# Reshaping a nanobody interface, two substitutions at a time

The target is a polymerase beta nucleotidyltransferase domain-containing protein from the Patescibacteria group.

Target sequence: MPRQTHEASLRKALARYRPSRAYLFGSRTRGDADAESDIDLLLIKETSQPFLERLKEFALLLPKDLPRVDAFIYTPEEFETMQERENPLVMRALREGTLLYEASH

Starting nanobody: QVQLVESGGALVQPGGSLRLSCAASGFTSSIDQMRWYRQAPGKEREWVAGMFRYPSSASYEDSVKGRFTISRDDARNTVYLQMNSLKPEDTAVYYCNVARYEQYWGQGTQVTVSS

Predicted complex (target, then binder):
Amino acid sequence: MPRQTHEASLRKALARYRPSRAYLFGSRTRGDADAESDIDLLLIKETSQPFLERLKEFALLLPKDLPRVDAFIYTPEEFETMQERENPLVMRALREGTLLYEASH
Amino acid sequence: QVQLVESGGALVQPGGSLRLSCAASGFTSSIDQMRWYRQAPGKEREWVAGMFRYPSSASYEDSVKGRFTISRDDARNTVYLQMNSLKPEDTAVYYCNVARYEQYWGQGTQVTVSS
């Protein structure tokens, strides 16, 4: 499938989920992905839900025709702490990630 | 049309300082994440420093920690790299990079550290 078709579907799911930001990273940003490659996302969202419940809620919004989506969903406070500690996931997003979605303020 | 233009590269002696600027145009709002990369002759481009808009904390490649400082002026859509205690191994073309929906790169500015 074309990359832009996957991106449009992802943005619709993100707009329904309403994170403050979402970053695409991993193989899709390095140019070594194919149509079946995983989609790696880092989302920042204000929430009181435990981590796994965030993943379940977001997964329900994803279209079935997308490749596997590996989502990591953190609160702004968790994200800040992870950056301060140089968490490998956050550092990967910082070094190679692309902002895919940002909520309106 | 989005455009990034780096400036401030120069020839300096070891131990010297430089301040690089990257002026962004064509964006309608503040830049979220921004990055500095560098590429020395014959080497792969390497990440140097980056920051998100929130939190405004910065992160650095190990070899530049304590010597380089990334900062931003969101009102001017401009990002900076203050480079202190420069060493010959810092010699490279320095690129700024913004990744908002697409990857945007500047043309680069040459930094040469030589006695």

The site combines a helical face, including target F79, Q83, M91 and L94, with strands carrying R21, Y23 and T98 through E102. Numbering is sequential along each chain, not by an antibody scheme.

All structures and outcomes here come from computation, not measurement. Each variant is compared with the parent, the best design so far.

## 1. Y54H + A99S

Binder Y54, in CDR2, hydrogen-bonds through its backbone to target R21; A99, in CDR3, lies against target T98 and pairs backbones with L99. The predicted effect is neutral, and the parent stays. H54 makes no steady contact and S99 only grazes the target, but binder R100 takes over the backbone pairing, perhaps compensating.

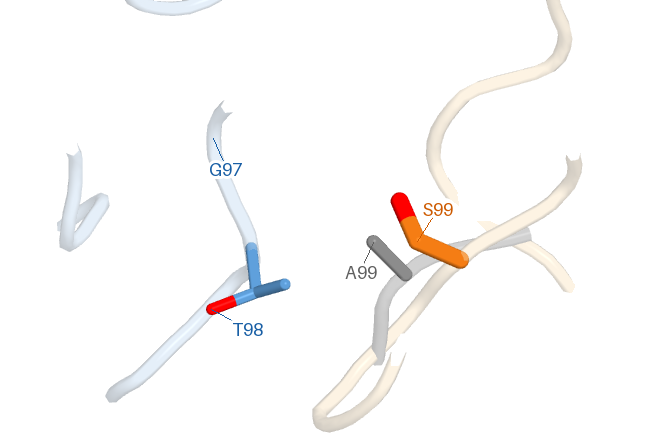
A99S beside target G97 and T98, with the old side chain gray, the new one orange and target residues blue. Here and below, any dashes link polar atoms that lie close in one sampled model; the discussion ignores those that don't recur across predictions.

## 2. D32V + G50I

In CDR1, binder D32 forms a salt bridge with target R21 and a hydrogen bond with Y23. G50, in CDR2, just brushes target L94. The pair is predicted to diminish binding sharply, and no reliable pose emerges. Valine cannot make aspartate's polar bonds, and isoleucine may not fit where glycine sat.

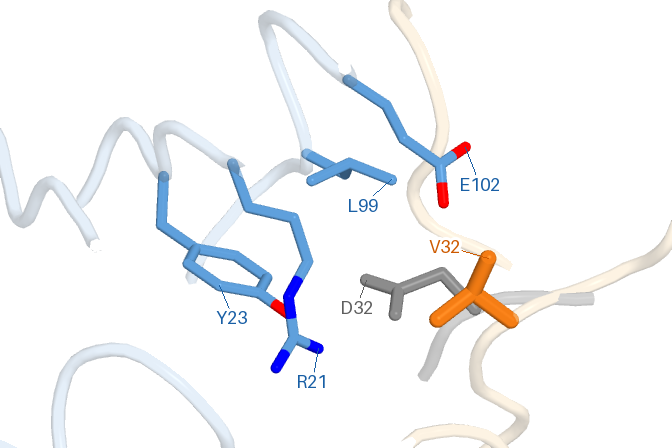
D32V with target R21, Y23, L99 and E102.

## 3. Q33Y + R35W

Binder Q33 rests on target Y23 and hydrogen-bonds to G97's backbone; its CDR1 neighbor R35 bonds to the backbone of target L94, R95 and G97. The predicted effect is strongly negative. The pose is uncertain, but two large rings could crowd this helix end, and tryptophan cannot reproduce arginine's multiple hydrogen bonds.

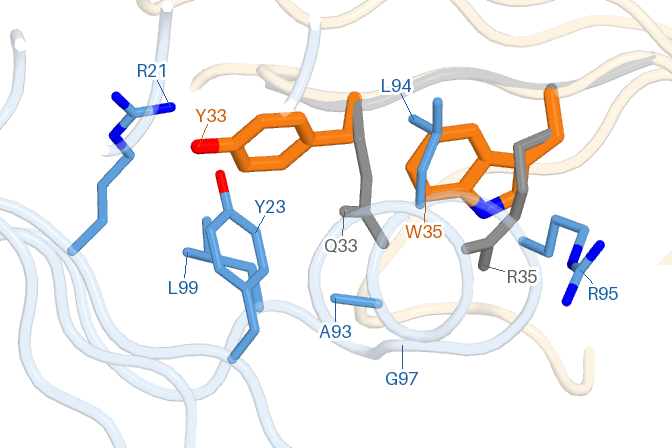
Q33Y + R35W laid onto the parent's pose, near target Y23, L94, R95 and G97.

## 4. D32M + S59T

Binder D32 engages target R21 and Y23, while S59, in CDR2, touches target M91. These substitutions are predicted to diminish binding greatly. T59 keeps its contact, but M32 scarcely reaches the target, and binder A99 loses its backbone pairing. Removing the aspartate may loosen the strand side of the interface.

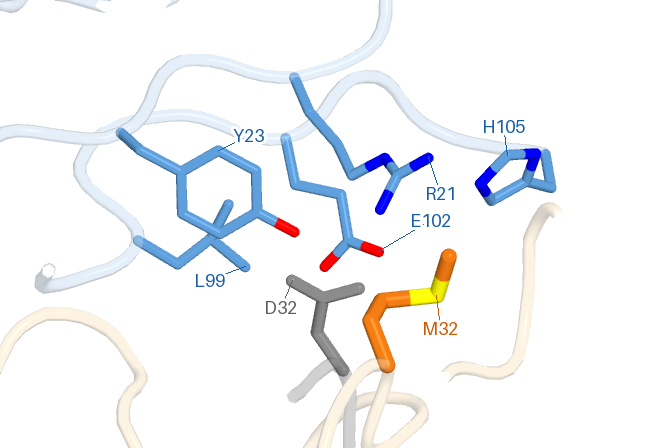
D32M near target R21, Y23, L99 and E102.

## 5. S59L + A99N

Binder S59 contacts target M91, and A99 adjoins target T98 and L99. This variant is predicted to boost binding and becomes the parent. L59 reaches both M91 and L94 on the target, plausibly burying more hydrophobic surface, while N99 hydrogen-bonds to the target L99 backbone. Either could contribute. Binder R53 gains a salt bridge to target E102, although D32 loses its bridge to R21.

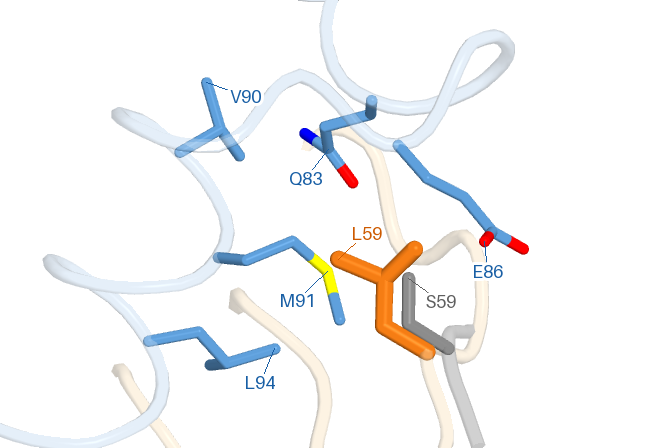
S59L among target Q83, E86, V90, M91 and L94.

## 6. R53G + Y54H

Binder R53 now pairs with target E102, and Y54 retains its backbone bond to target R21. The predicted effect is severely negative, with no trustworthy pose. Because Y54H was tolerated in variant 1, suspicion falls on R53G, which removes a charge and may make CDR2 more flexible.

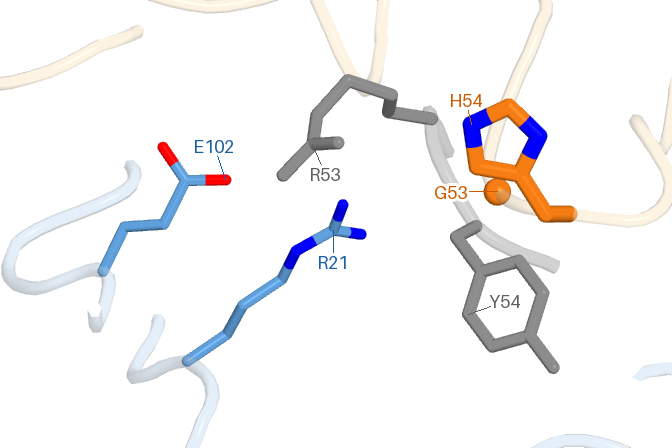
R53G + Y54H near target R21 and E102.

## 7. D32E + Y101R

Binder D32 hydrogen-bonds to target Y23. Binder Y101, in CDR3, lies along target L99, L100 and Y101. Together the substitutions are predicted to diminish binding substantially. E32 restores the bridge to target R21 but approaches target E102, while R101 gives up the ring's packing and sits near target R11. Both introduce like-charge neighbors, which probably repel.

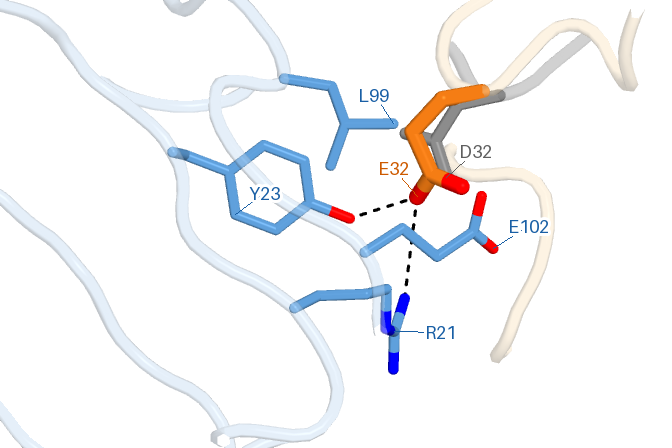
D32E with target R21, Y23, L99 and E102.

## 8. Q33M + R100Y

Binder Q33 touches target Y23 and L94 and bonds to A93's backbone; R100, in CDR3, forms a salt bridge with target E102. The predicted effect is positive, making this the new parent. M33 fits against target Y23, L94 and T98. Y100 lies on target L99 and E102, hydrogen-bonding to the latter, and binder D32 regains its salt bridge. Broader packing may outweigh the polar bonds surrendered.

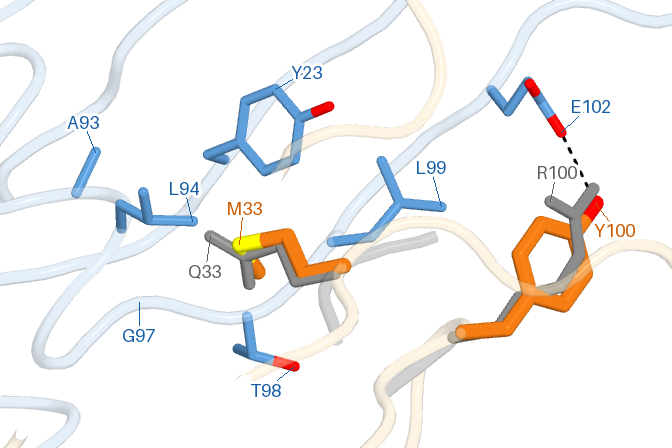
Q33M + R100Y with target Y23, L94, T98, L99 and E102.

## 9. S30R + M34A

Neither binder S30 nor M34, both in CDR1, steadily touches the target. Predicted binding is essentially unchanged, so the parent remains. R30 only skims target E102 and A34 makes no lasting contact, consistent with both lying outside the main interface.

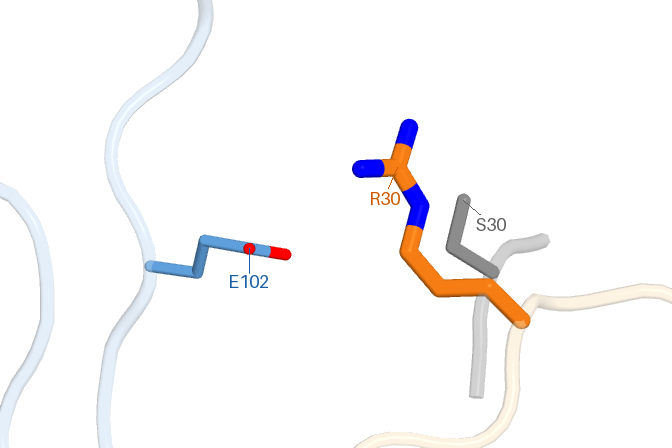
S30R near target E102.

## 10. R53S + S57A

Binder R53 bridges to target E102, and S57, also in CDR2, hydrogen-bonds to target Q83. The variant is predicted to diminish binding. S53 finds a hydrogen bond to target R21, and A57 still touches Q83, but the salt bridge and the bonds to Q83 disappear. The exchange apparently gives up more than it gains.

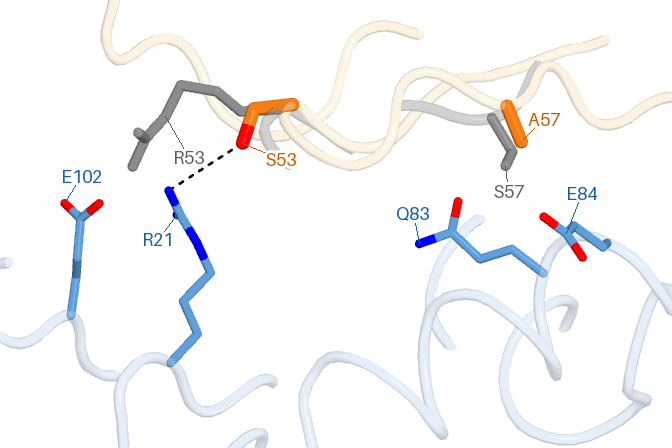
R53S + S57A with target R21, Q83, E84 and E102.

## 11. D32V + Y101V

Binder D32 holds target R21 and Y23, while binder Y101 covers target L99 through Y101 and hydrogen-bonds at T98 and E102. Here the predicted effect is strongly negative. V32 touches only target L99, and V101 hardly meets the strand. Valine seems too short to replace the ring and too nonpolar to replace the carboxylate.

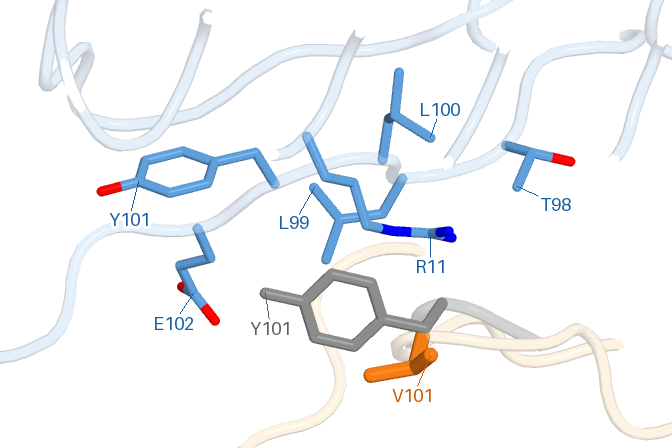
Y101V beside target R11 and T98 through E102.

## 12. F52M + Y100R

Binder F52, in CDR2, nestles among target Y23, F79, Q83, V90, A93 and L94; Y100 lies on target L99 and E102. The pair is predicted to diminish binding markedly. R100 recovers its salt bridge, but M52 loses target Q83, V90 and A93. A flexible chain probably fills this hollow less well than a ring, though reversing R100Y may also cost something.

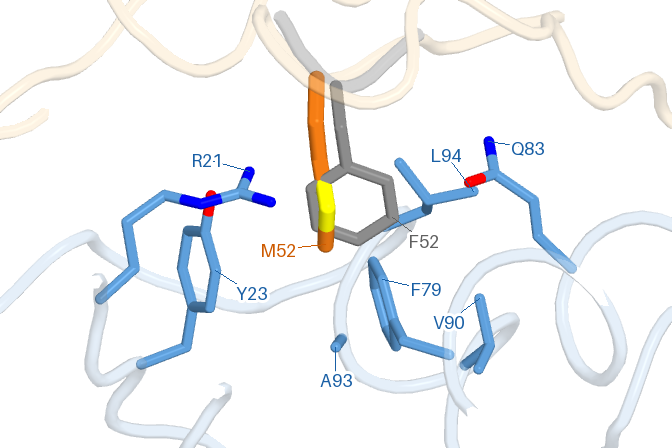
F52M among target Y23, F79, Q83, V90, A93 and L94.

## 13. R35K + P55L

Binder R35 bonds to the target backbone at L94 and G97. P55, in CDR2, rests on target F79 and E80. A large negative effect is predicted. K35 preserves the backbone bonds but no longer packs against L94, and L55 shifts to target Q83 and L94. Binder D32 and Y54 both lose their bonds to target R21, suggesting a wider rearrangement, perhaps from losing proline's rigidity.

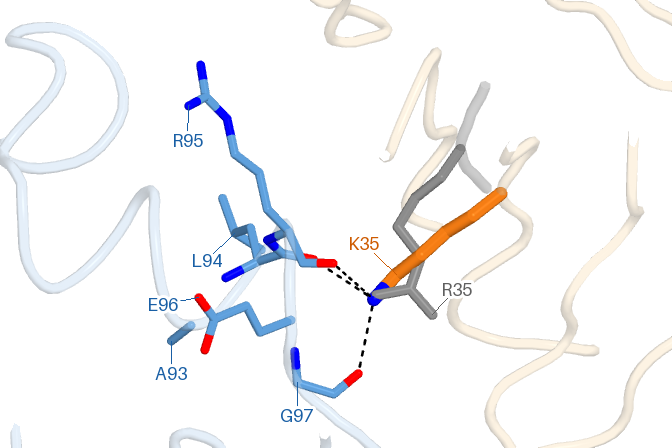
R35K beside target A93 through G97.

## 14. F52M + Y54P

Binder F52 occupies the hollow by target Y23 and F79, and Y54 offers a backbone bond to target R21. This combination is predicted to diminish binding heavily. M52 misses target Q83 and V90, while P54 has no steady contact. As in variant 12, incomplete filling of the hollow is a plausible cause.

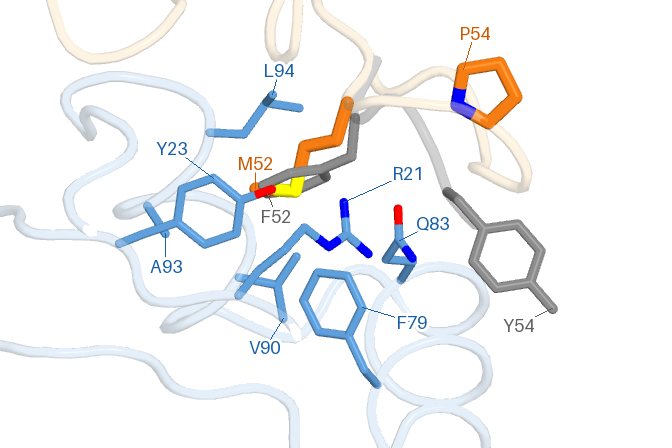
F52M + Y54P with target R21, Y23, F79, Q83, V90 and L94.

## 15. R35G + G50R

Binder R35 grips the target backbone at L94 and G97, and G50 sits at the edge of L94. The predicted effect is very negative, and the model settles on no dependable pose. An arginine at 50 may be unable to replace the bonds made from 35, or may simply lack room.

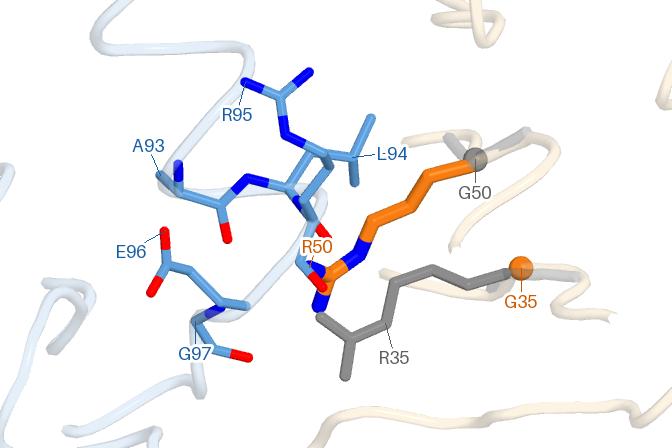
R35G + G50R laid onto the parent's pose, beside target A93 through G97.

## 16. F52L + S57Y

Binder F52 spans the hollow between target Y23 and the helices, while S57 bonds to target Q83. These changes are predicted to diminish binding. L52 retains only target F79 and L94, whereas Y57 spreads over target Q83, M91 and L94. The new ring may partly offset the emptier hollow.

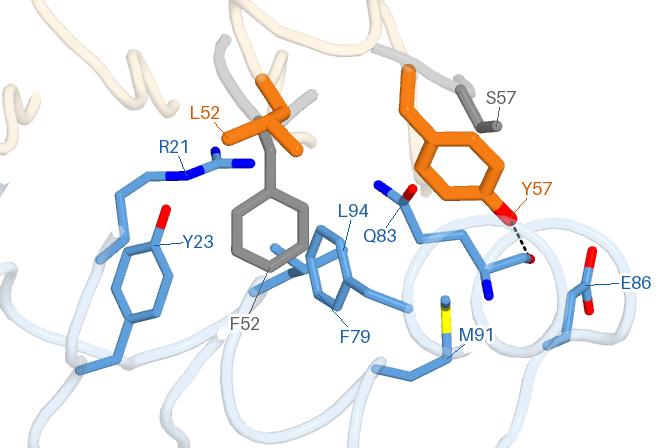
F52L + S57Y with target Y23, F79, Q83, M91 and L94.

## 17. S30R + Y54P

Binder S30 has no steady contact, and Y54 bonds through its backbone to target R21. The variant is predicted to boost binding and replaces the parent. Neither new residue steadily touches the target. Binder L59 gains contact with target E86, but R53 moves near the like-charged target R21, so the contacts do not explain the gain. Proline might stiffen CDR2 usefully when F52 is present, though S30R could also contribute.

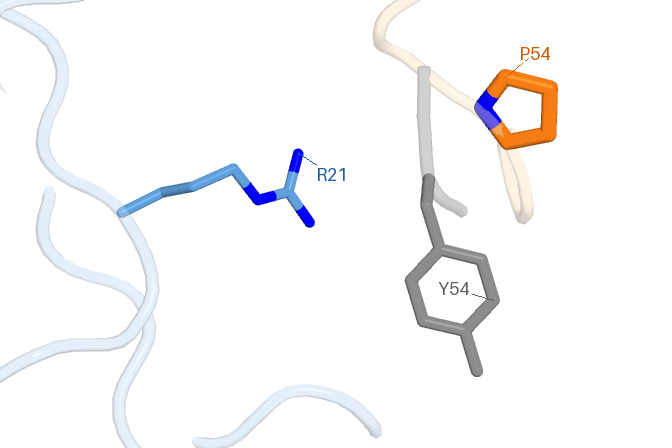
Y54P near target R21.

## What this target wants

Variant 17 is the best design, carrying S30R + Q33M + Y54P + S59L + A99N + R100Y. Its modelled interface is confident, and it is predicted to bind far better than the start.

Final nanobody: QVQLVESGGALVQPGGSLRLSCAASGFTSRIDMMRWYRQAPGKEREWVAGMFRPPSSALYEDSVKGRFTISRDDARNTVYLQMNSLKPEDTAVYYCNVNYYEQYWGQGTQVTVSS

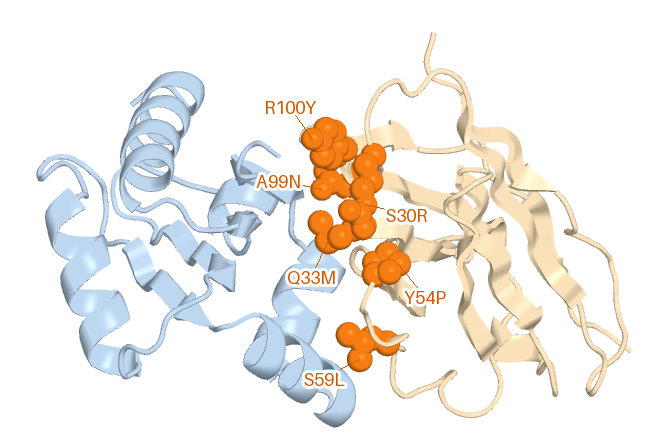
The final complex, with the target pale blue, the binder pale orange and side chains that differ from the start as orange spheres.

Because substitutions came in pairs, preferences at single positions remain inferences. The predictions favor a hydrophobic center: binder F52 in the hollow by target Y23 and F79, with M33, W47 and L59 around target L94. Along the target's T98–E102 strand, they favor binder N99 for hydrogen bonding and tyrosines at 100 and 101 for both packing and bonding.

Around that center, the favored designs keep binder D32 facing target R21 and Y23, R35 at the helix-end backbone, R53 beside target E102 and S57 beside target Q83. Binder positions 30 and 54 appear more permissive.

The predictions argue against replacing binder D32, even with glutamate, or R35, even with lysine. They also discourage giving up the rings at binder 52 and 101, the proline at 55 or the arginine at 53, and putting a bulky side chain in place of G50.